A surface that mixes charged, polar and greasy side chains poses a double problem: a binder must cover the greasy parts while finding partners for any polar groups it cuts off from water. Here that surface is a largely helical patch on a bacterial two-component response regulator, and the binder is a nanobody.

Target sequence: MRKFKSILLIDDDETSNFISEVIIKKLGITETISTVKNGVEALNFVSNNCTINCAPTCPQIIFLDLHMPVMDGFDFLKELKKQMPLYTQKFKIFVLSSSNNPADITKTKDFDVEGYIVKPLSQEKISMLLEDVA

Starting nanobody: QVQLQESGGGLVQAGGSLRLSCAASGSISRFNVMGWYRQAPGKQRELVAHSITESLTKYADSVKGRFTISRDNAKNTVYLQMNSLKPEDTAVYYCNAQIYYAGESPDSYWGQGTQVTVSS

The two are predicted to dock like this:
Amino acid sequence: MRKFKSILLIDDDETSNFISEVIIKKLGITETISTVKNGVEALNFVSNNCTINCAPTCPQIIFLDLHMPVMDGFDFLKELKKQMPLYTQKFKIFVLSSSNNPADITKTKDFDVEGYIVKPLSQEKISMLLEDVA
Amino acid sequence: QVQLQESGGGLVQAGGSLRLSCAASGSISRFNVMGWYRQAPGKQRELVAHSITESLTKYADSVKGRFTISRDNAKNTVYLQMNSLKPEDTAVYYCNAQIYYAGESPDSYWGQGTQVTVSS
């Protein structure tokens, strides 16, 4: 199992974040898990931690919720592309959403995301994703 | 600490226009959400518009197509252009700023409000 330095959860749902943290910790795949609650917090976080000399807290994996207050997941992806057009060289983004709506799934294909995961996160789902991130 | 100063309110006839301004001073990070809320007598305060980034704005359905929010980041000022005003738009309009500091939840700041009155 590959080990990462940092994983970021972008989600306003505390229960979802708790479940995801438990699963990620159980797998022992990262040194640090950080959480932010909307797209503006997420942009602030990556701008501060993922500059030219990335801090150890710059995430290698991001789990992104779509439906959040202030700036939702789609708005975040649009703004991220504008501000960091080469972000795929720094981190991989997976959508982690309770929505199984085909329209949402299709819309994420307009962005440079690695995959779409329907909540809750599980050991099986992470293991399948890490097989592809090699 | 952030202070917000609103201006531009007043009395206008239905169909008229007003432009509100809100200047922010103090410790402003580059990640901030500025916007406008309004409160009519006997009603709850409601969102009118957010400027989330220079290019990302959101509006209440009741004002879409009539109101335009804009910002000048060099002056830390947000504007609300209100066209085709209706008596239903009569309210005290409050500026709001949500300031995102590194590693923290946002702090929320409010102006004192400016009265907009639209006569029929």

Whether a change helps or harms binding is computed rather than measured, as is every structure described. Each candidate alters the working design, meaning the best nanobody so far, and is compared with it. Numbering is sequential along each chain, with no antibody scheme, and CDR1, CDR2 and CDR3 are the nanobody's binding loops.

## Position 30

Is the R30H candidate going to bind the target worse? Yes, worse, by prediction. This CDR1 change trades a long, positive side chain for a shorter, mostly neutral ring. Neither it nor the starting design can be placed reliably on the target, so contacts cannot explain the loss.

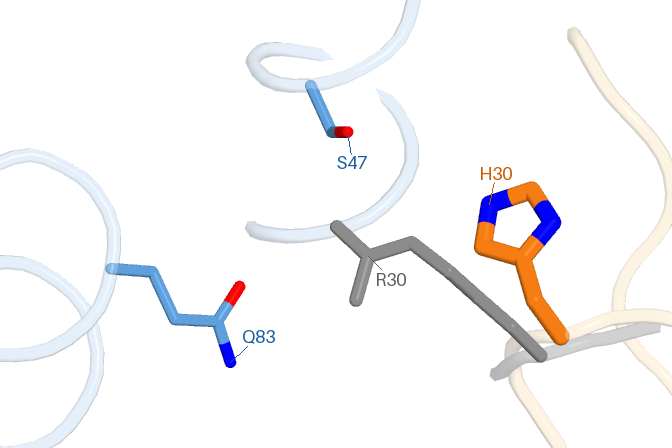
R30H near target S47 and Q83, with the old side chain gray, the new one orange and target residues blue. In every panel, a dashed line is a polar contact in that particular model; the description keeps to bonds found in a majority of the models.

## Positions 30, 33, 53 and 55

Is the candidate with R30K, V33P, T53N and S55I a weaker or stronger partner? Weaker, the prediction suggests. These changes span CDR1 and CDR2, and with the binding geometry still unresolved, none can be singled out.

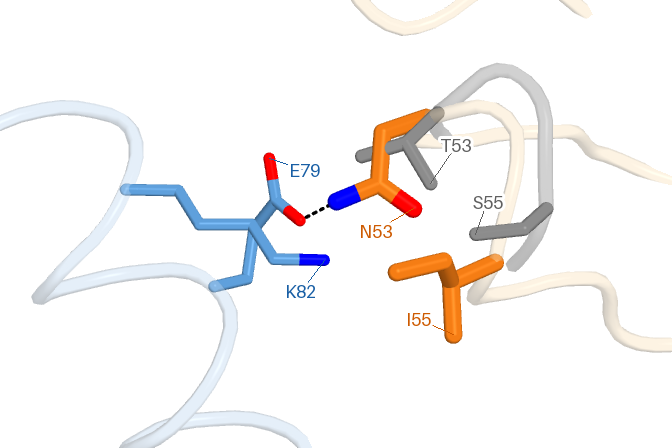
T53N and S55I near target E79 and K82, with the old binder laid onto the new pose.

## Position 31

Does F31M affect binding? It seems to: predicted binding weakens. A flexible chain replaces an aromatic ring in CDR1, but no dependable structure shows what is lost. The starting nanobody remains the working design.

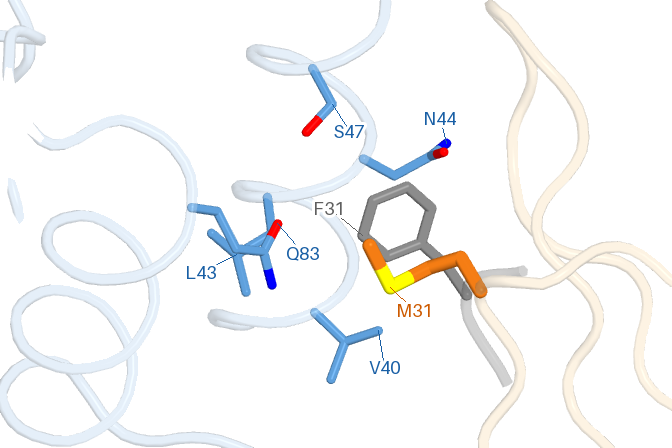
F31M with target V40, L43, N44, S47 and Q83.

## Position 101

Does binding get worse or better with Y101R? Better, according to the prediction. The nanobody now takes a credible position on the target, although the new CDR3 arginine only grazes target N44. Its positive charge may suit a site bearing acidic residues, but that faint contact does not explain the gain. Y101R is carried forward.

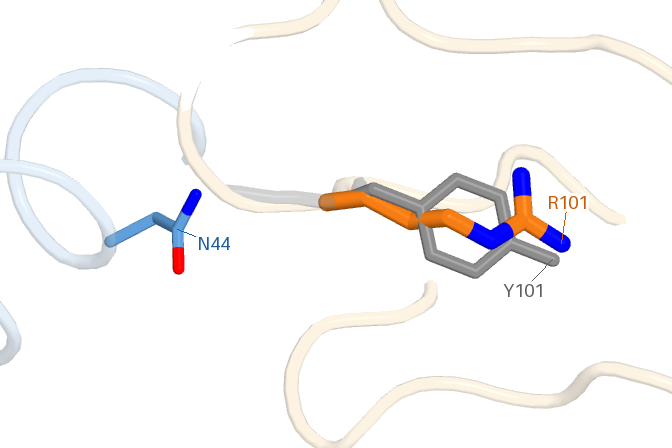
Y101R beside target N44.

## Position 100

Is Y100W going to make binding worse? Yes, far worse, as computed. In the working design, CDR3 residue Y100 hydrogen-bonds to target N38 and rests against V40 and E41. Tryptophan is bulkier and lacks the hydroxyl, so it may fit this spot poorly, and the candidate has no reliable placement.

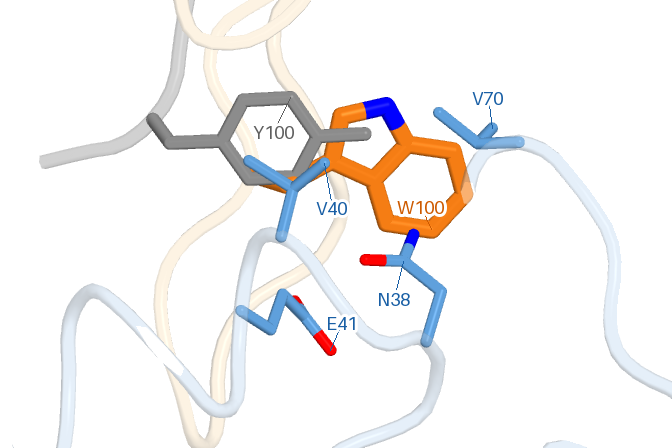
Y100W laid onto the earlier design's pose, with target N38, V40, E41 and V70.

## Positions 98 and 100

Do Q98T and Y100N make a weaker or stronger partner? Much weaker, the prediction indicates, and the binding geometry becomes uncertain. Binder Q98 only brushes target V70, so losing the Y100 ring from target V40 and E41 is the likelier cause, though the changes are not tested separately.

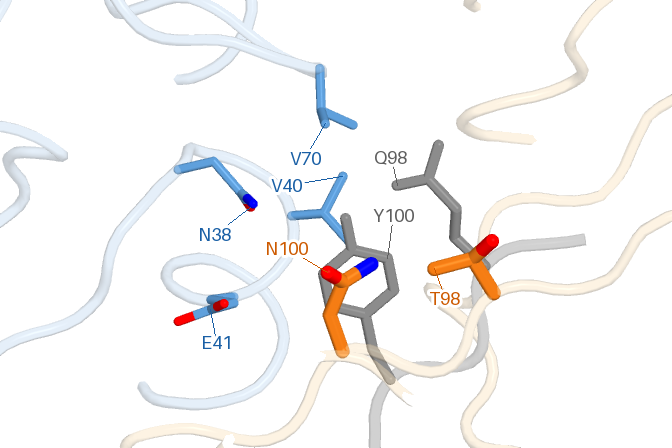
Y100N and Q98T with target N38, V40, E41 and V70.

## Positions 53, 55, 56 and 100

Do T53I, S55P, L56F and Y100W affect binding? They seem to: modelled binding weakens sharply, and no trustworthy complex emerges. In the working design's CDR2, T53 hydrogen-bonds to target E79, S55 bonds to E79 and K82, and L56 lies against M71 and D75. The candidate removes the hydroxyls behind those bonds. Yet Y100W alone already causes a large loss, so the CDR2 changes cannot be judged here.

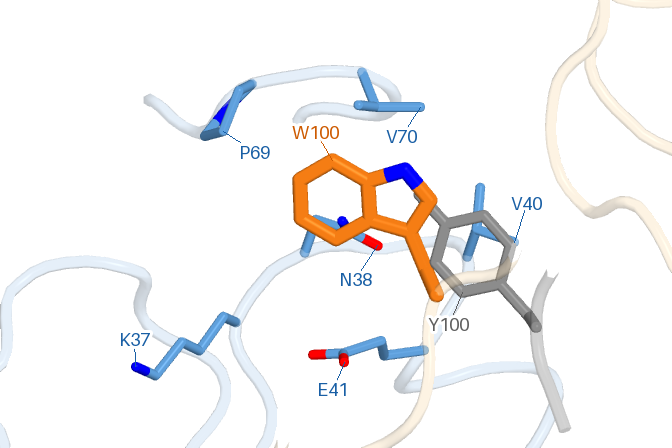
Y100W laid onto the earlier design's pose, with nearby target residues including N38, V40, E41 and V70.

## Position 29

Does binding get worse or better with S29L? Better, it is predicted. Serine has no lasting target contact, whereas leucine reaches target N44. Nearby in CDR1, R30 gains a hydrogen bond to target Q83, while F31 gains packing against Q83 and a backbone hydrogen bond to N44.

In exchange, binder F31 and V33 lose their packing against target S47 and V40 respectively, and binder T53 loses its hydrogen bond to E79. A better-seated CDR1 apparently outweighs these costs. S29L joins the working design.

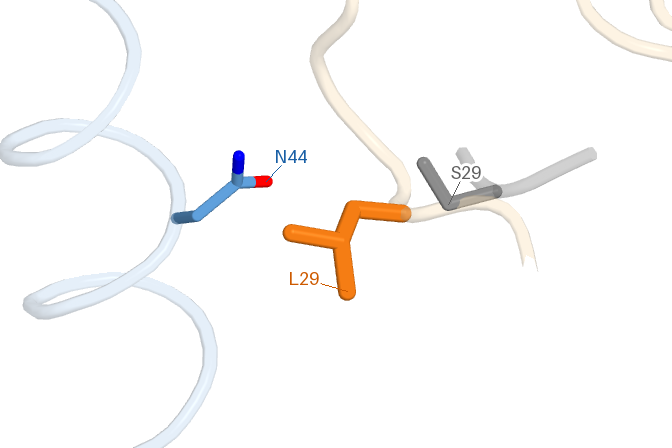
S29L beside target N44.

## Positions 31, 53, 55 and 56

Is the candidate with F31Y, T53K, S55I and L56S going to bind worse? Yes, far worse by prediction, with no settled position on the target. Beforehand, binder F31 covers target L43, N44 and Q83, T53 meets E79, and L56 meets M71 and D75, while S55 makes only faint contact. Making those packing residues more polar may spoil the fit, but the blame cannot be divided.

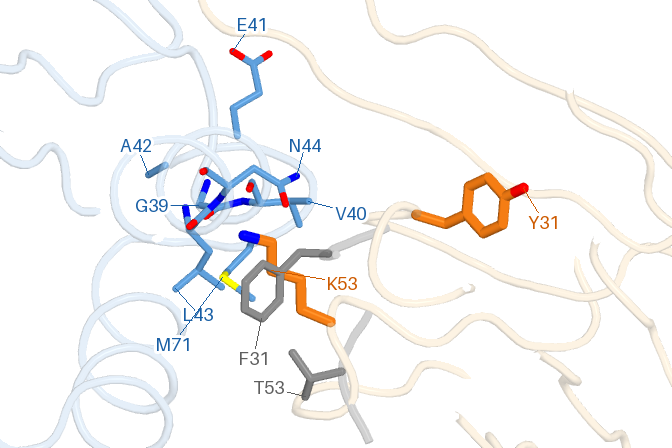
F31Y and T53K laid onto the earlier design's pose, with target residues including V40, L43, N44 and M71.

## Position 100 again

Is the Y100T candidate a weaker or stronger partner? Much weaker, the computation suggests, and it cannot be placed with confidence. Binder Y100 now lies across target V40, E41 and V70. Threonine keeps a hydroxyl but is probably too short to cover that surface.

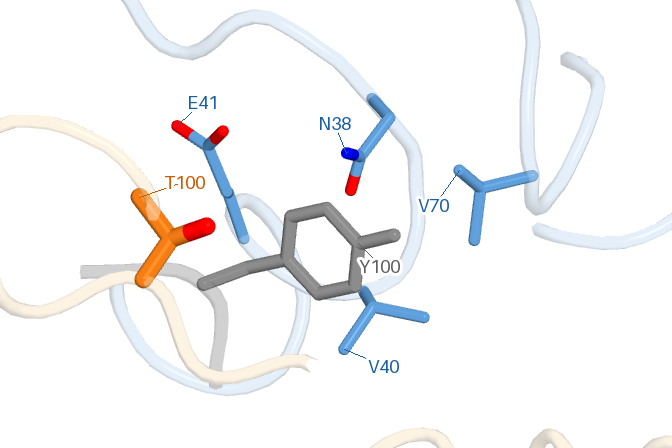
Y100T with target N38, V40, E41 and V70.

## Positions 56 and 102

Do L56I and A102P affect binding? They seem to: predicted binding improves. In CDR3, alanine only skims target V36, E41 and F45, whereas proline sits against E41, N44 and F45. New backbone hydrogen bonds link binder Y100 to target N44 and binder G103 to target E41, perhaps because proline's ring holds the loop in a suitable shape.

Binder I56 keeps the contact with target D75 but gives up M71. Proline therefore looks the likelier contributor, though neither change is isolated. Both are kept.

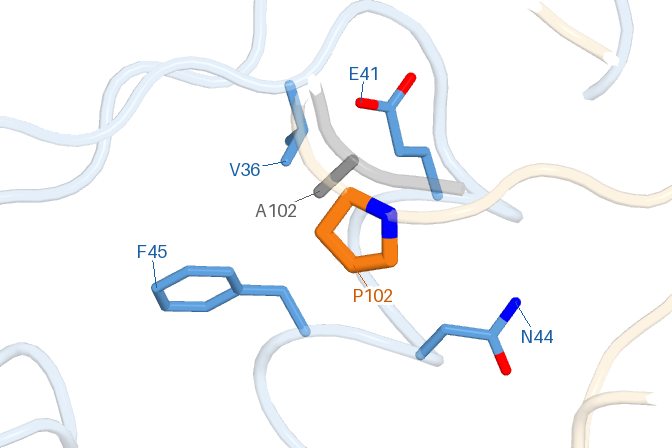
A102P with target V36, E41, N44 and F45.

## Position 29 again

Is L29Y going to make binding worse? Yes, worse, as modelled. Tyrosine still leans on target N44, but the backbone hydrogen bond from binder G103 to target E41 disappears. Position 29 may need more reach than serine offers without the bulk of a ring, so leucine stays.

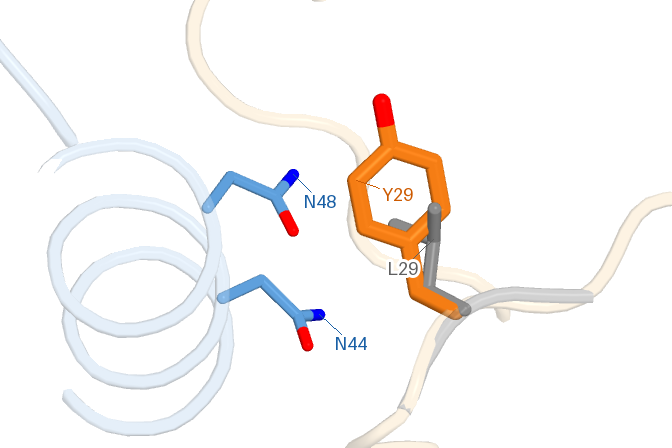
L29Y with target N44 and N48.

## Positions 31, 54, 100 and 102

Do F31K, E54L, Y100H and P102S make a weaker or stronger partner? Far weaker, by prediction, with no dependable binding geometry. Binder E54 has only a glancing contact with target K82, but F31, Y100 and P102 all engage target N44 and its neighbors. Replacing their rings with more polar side chains plausibly strips away central packing.

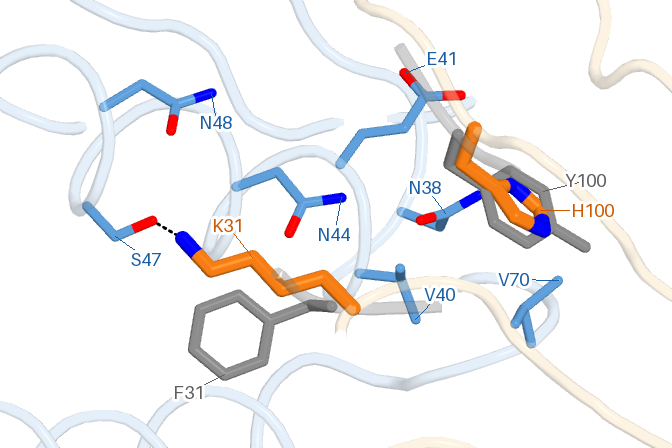
Y100H and F31K with target residues including N38, V40, E41, N44 and S47.

## Positions 31 and 33

Do F31V and V33T affect binding? They seem to: computed binding weakens greatly, and the placement becomes unreliable. Valine is hydrophobic but probably cannot span target L43, N44 and Q83 as F31 does. V33T may also contribute by putting a hydroxyl where the binder lightly touches target V40 and V70.

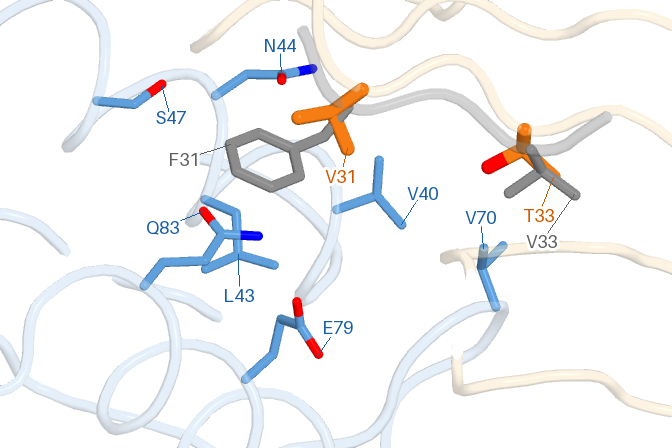
F31V and V33T with target residues including V40, L43, N44, V70 and Q83.

## Position 108

Does binding get worse or better with S108N? Most likely neither, the prediction says. Neither side chain at this CDR3 position keeps contact with the target, which fits the result. The working design is unchanged.

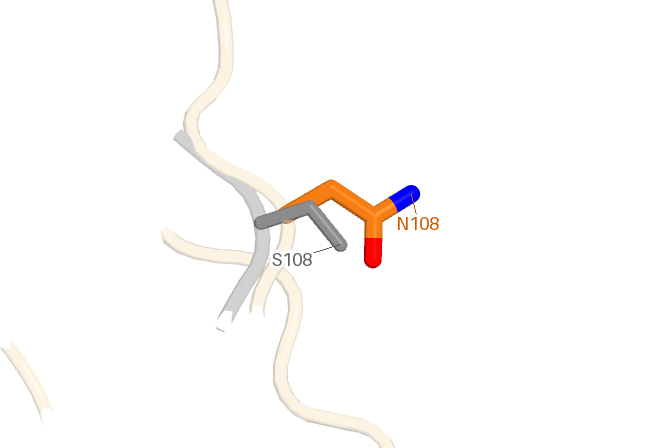
S108N, with no target residue close enough to draw.

## Position 30 again

Is the R30M candidate going to bind worse? No, it is expected to bind about equally. Arginine's hydrogen bonds to target S47 and Q83 give way to light contacts with N44, S47 and Q83. Binder T53 regains its hydrogen bond to target E79, which may compensate. The change is not kept.

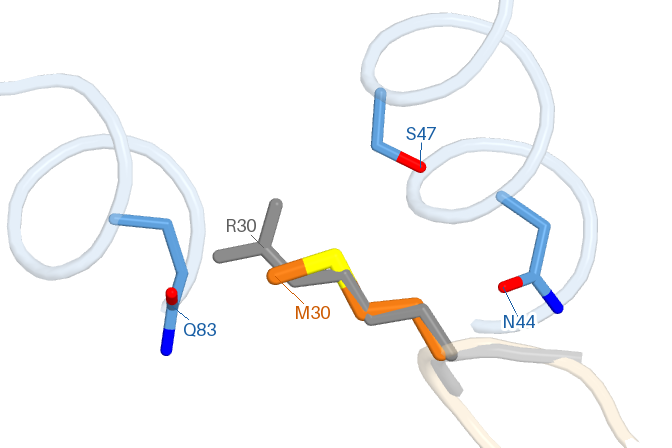
R30M with target N44, S47 and Q83.

## Positions 30, 53, 57 and 108

Do R30H, T53I, T57P and S108N make a weaker or stronger partner? Stronger, it appears from the prediction. Where binder T53 meets only target E79, isoleucine also reaches the greasy L43 and M71. That may outweigh the loss at position 30, where histidine gives up the hydrogen bonds to target S47 and Q83 and merely brushes N44. Binder positions 57 and 108 make no lasting contact before or after. No single change can take the credit, and all four are kept.

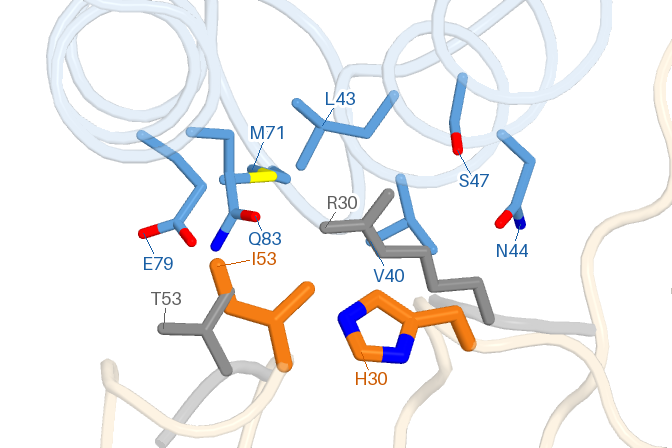
T53I and R30H with target residues including L43, N44, S47, M71, E79 and Q83.

## What the target wants

This last candidate is the best overall. It carries S29L, R30H, T53I, L56I, T57P, Y101R, A102P and S108N, has a confidently modelled interface, and is predicted to bind far better than the starting nanobody.

Final nanobody: QVQLQESGGGLVQAGGSLRLSCAASGSILHFNVMGWYRQAPGKQRELVAHSIIESIPKYADSVKGRFTISRDNAKNTVYLQMNSLKPEDTAVYYCNAQIYRPGESPDNYWGQGTQVTVSS

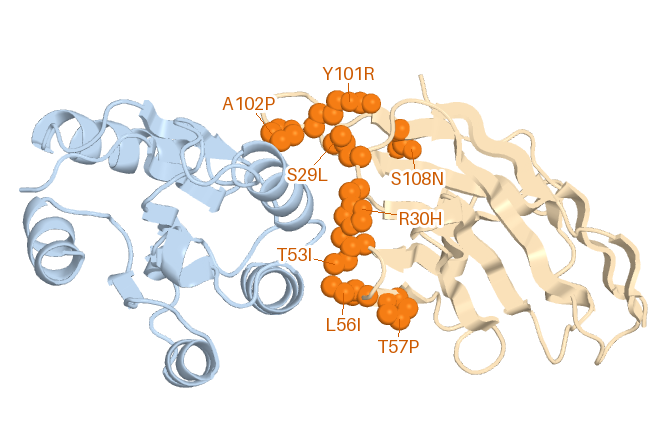
The final complex, with the target pale blue, the binder pale orange and side chains that differ from the start as orange spheres.

The predictions favor a binder that gathers largely nonpolar side chains around target N44 and satisfies nearby polar groups with its backbone. Binder F31 covers target L43, N44 and Q83, binder Y100 covers V40, E41 and V70, and both make backbone hydrogen bonds to N44. Leucine at 29 and proline at 102 add packing, while the G103 backbone bonds to target E41. Arginine is favored over tyrosine at 101, for reasons the contacts leave open.

In CDR2, the favored design sets I53 against target L43, M71 and E79, sets I56 against D75, and keeps the small, polar S55 bonded to E79. Binder positions 30 and 108 look more tolerant once the interface is established.

The predictions argue against tyrosine at 29 and, above all, against replacing F31 or Y100: every candidate that alters either is expected to bind worse, even when the substitute is hydrophobic or aromatic.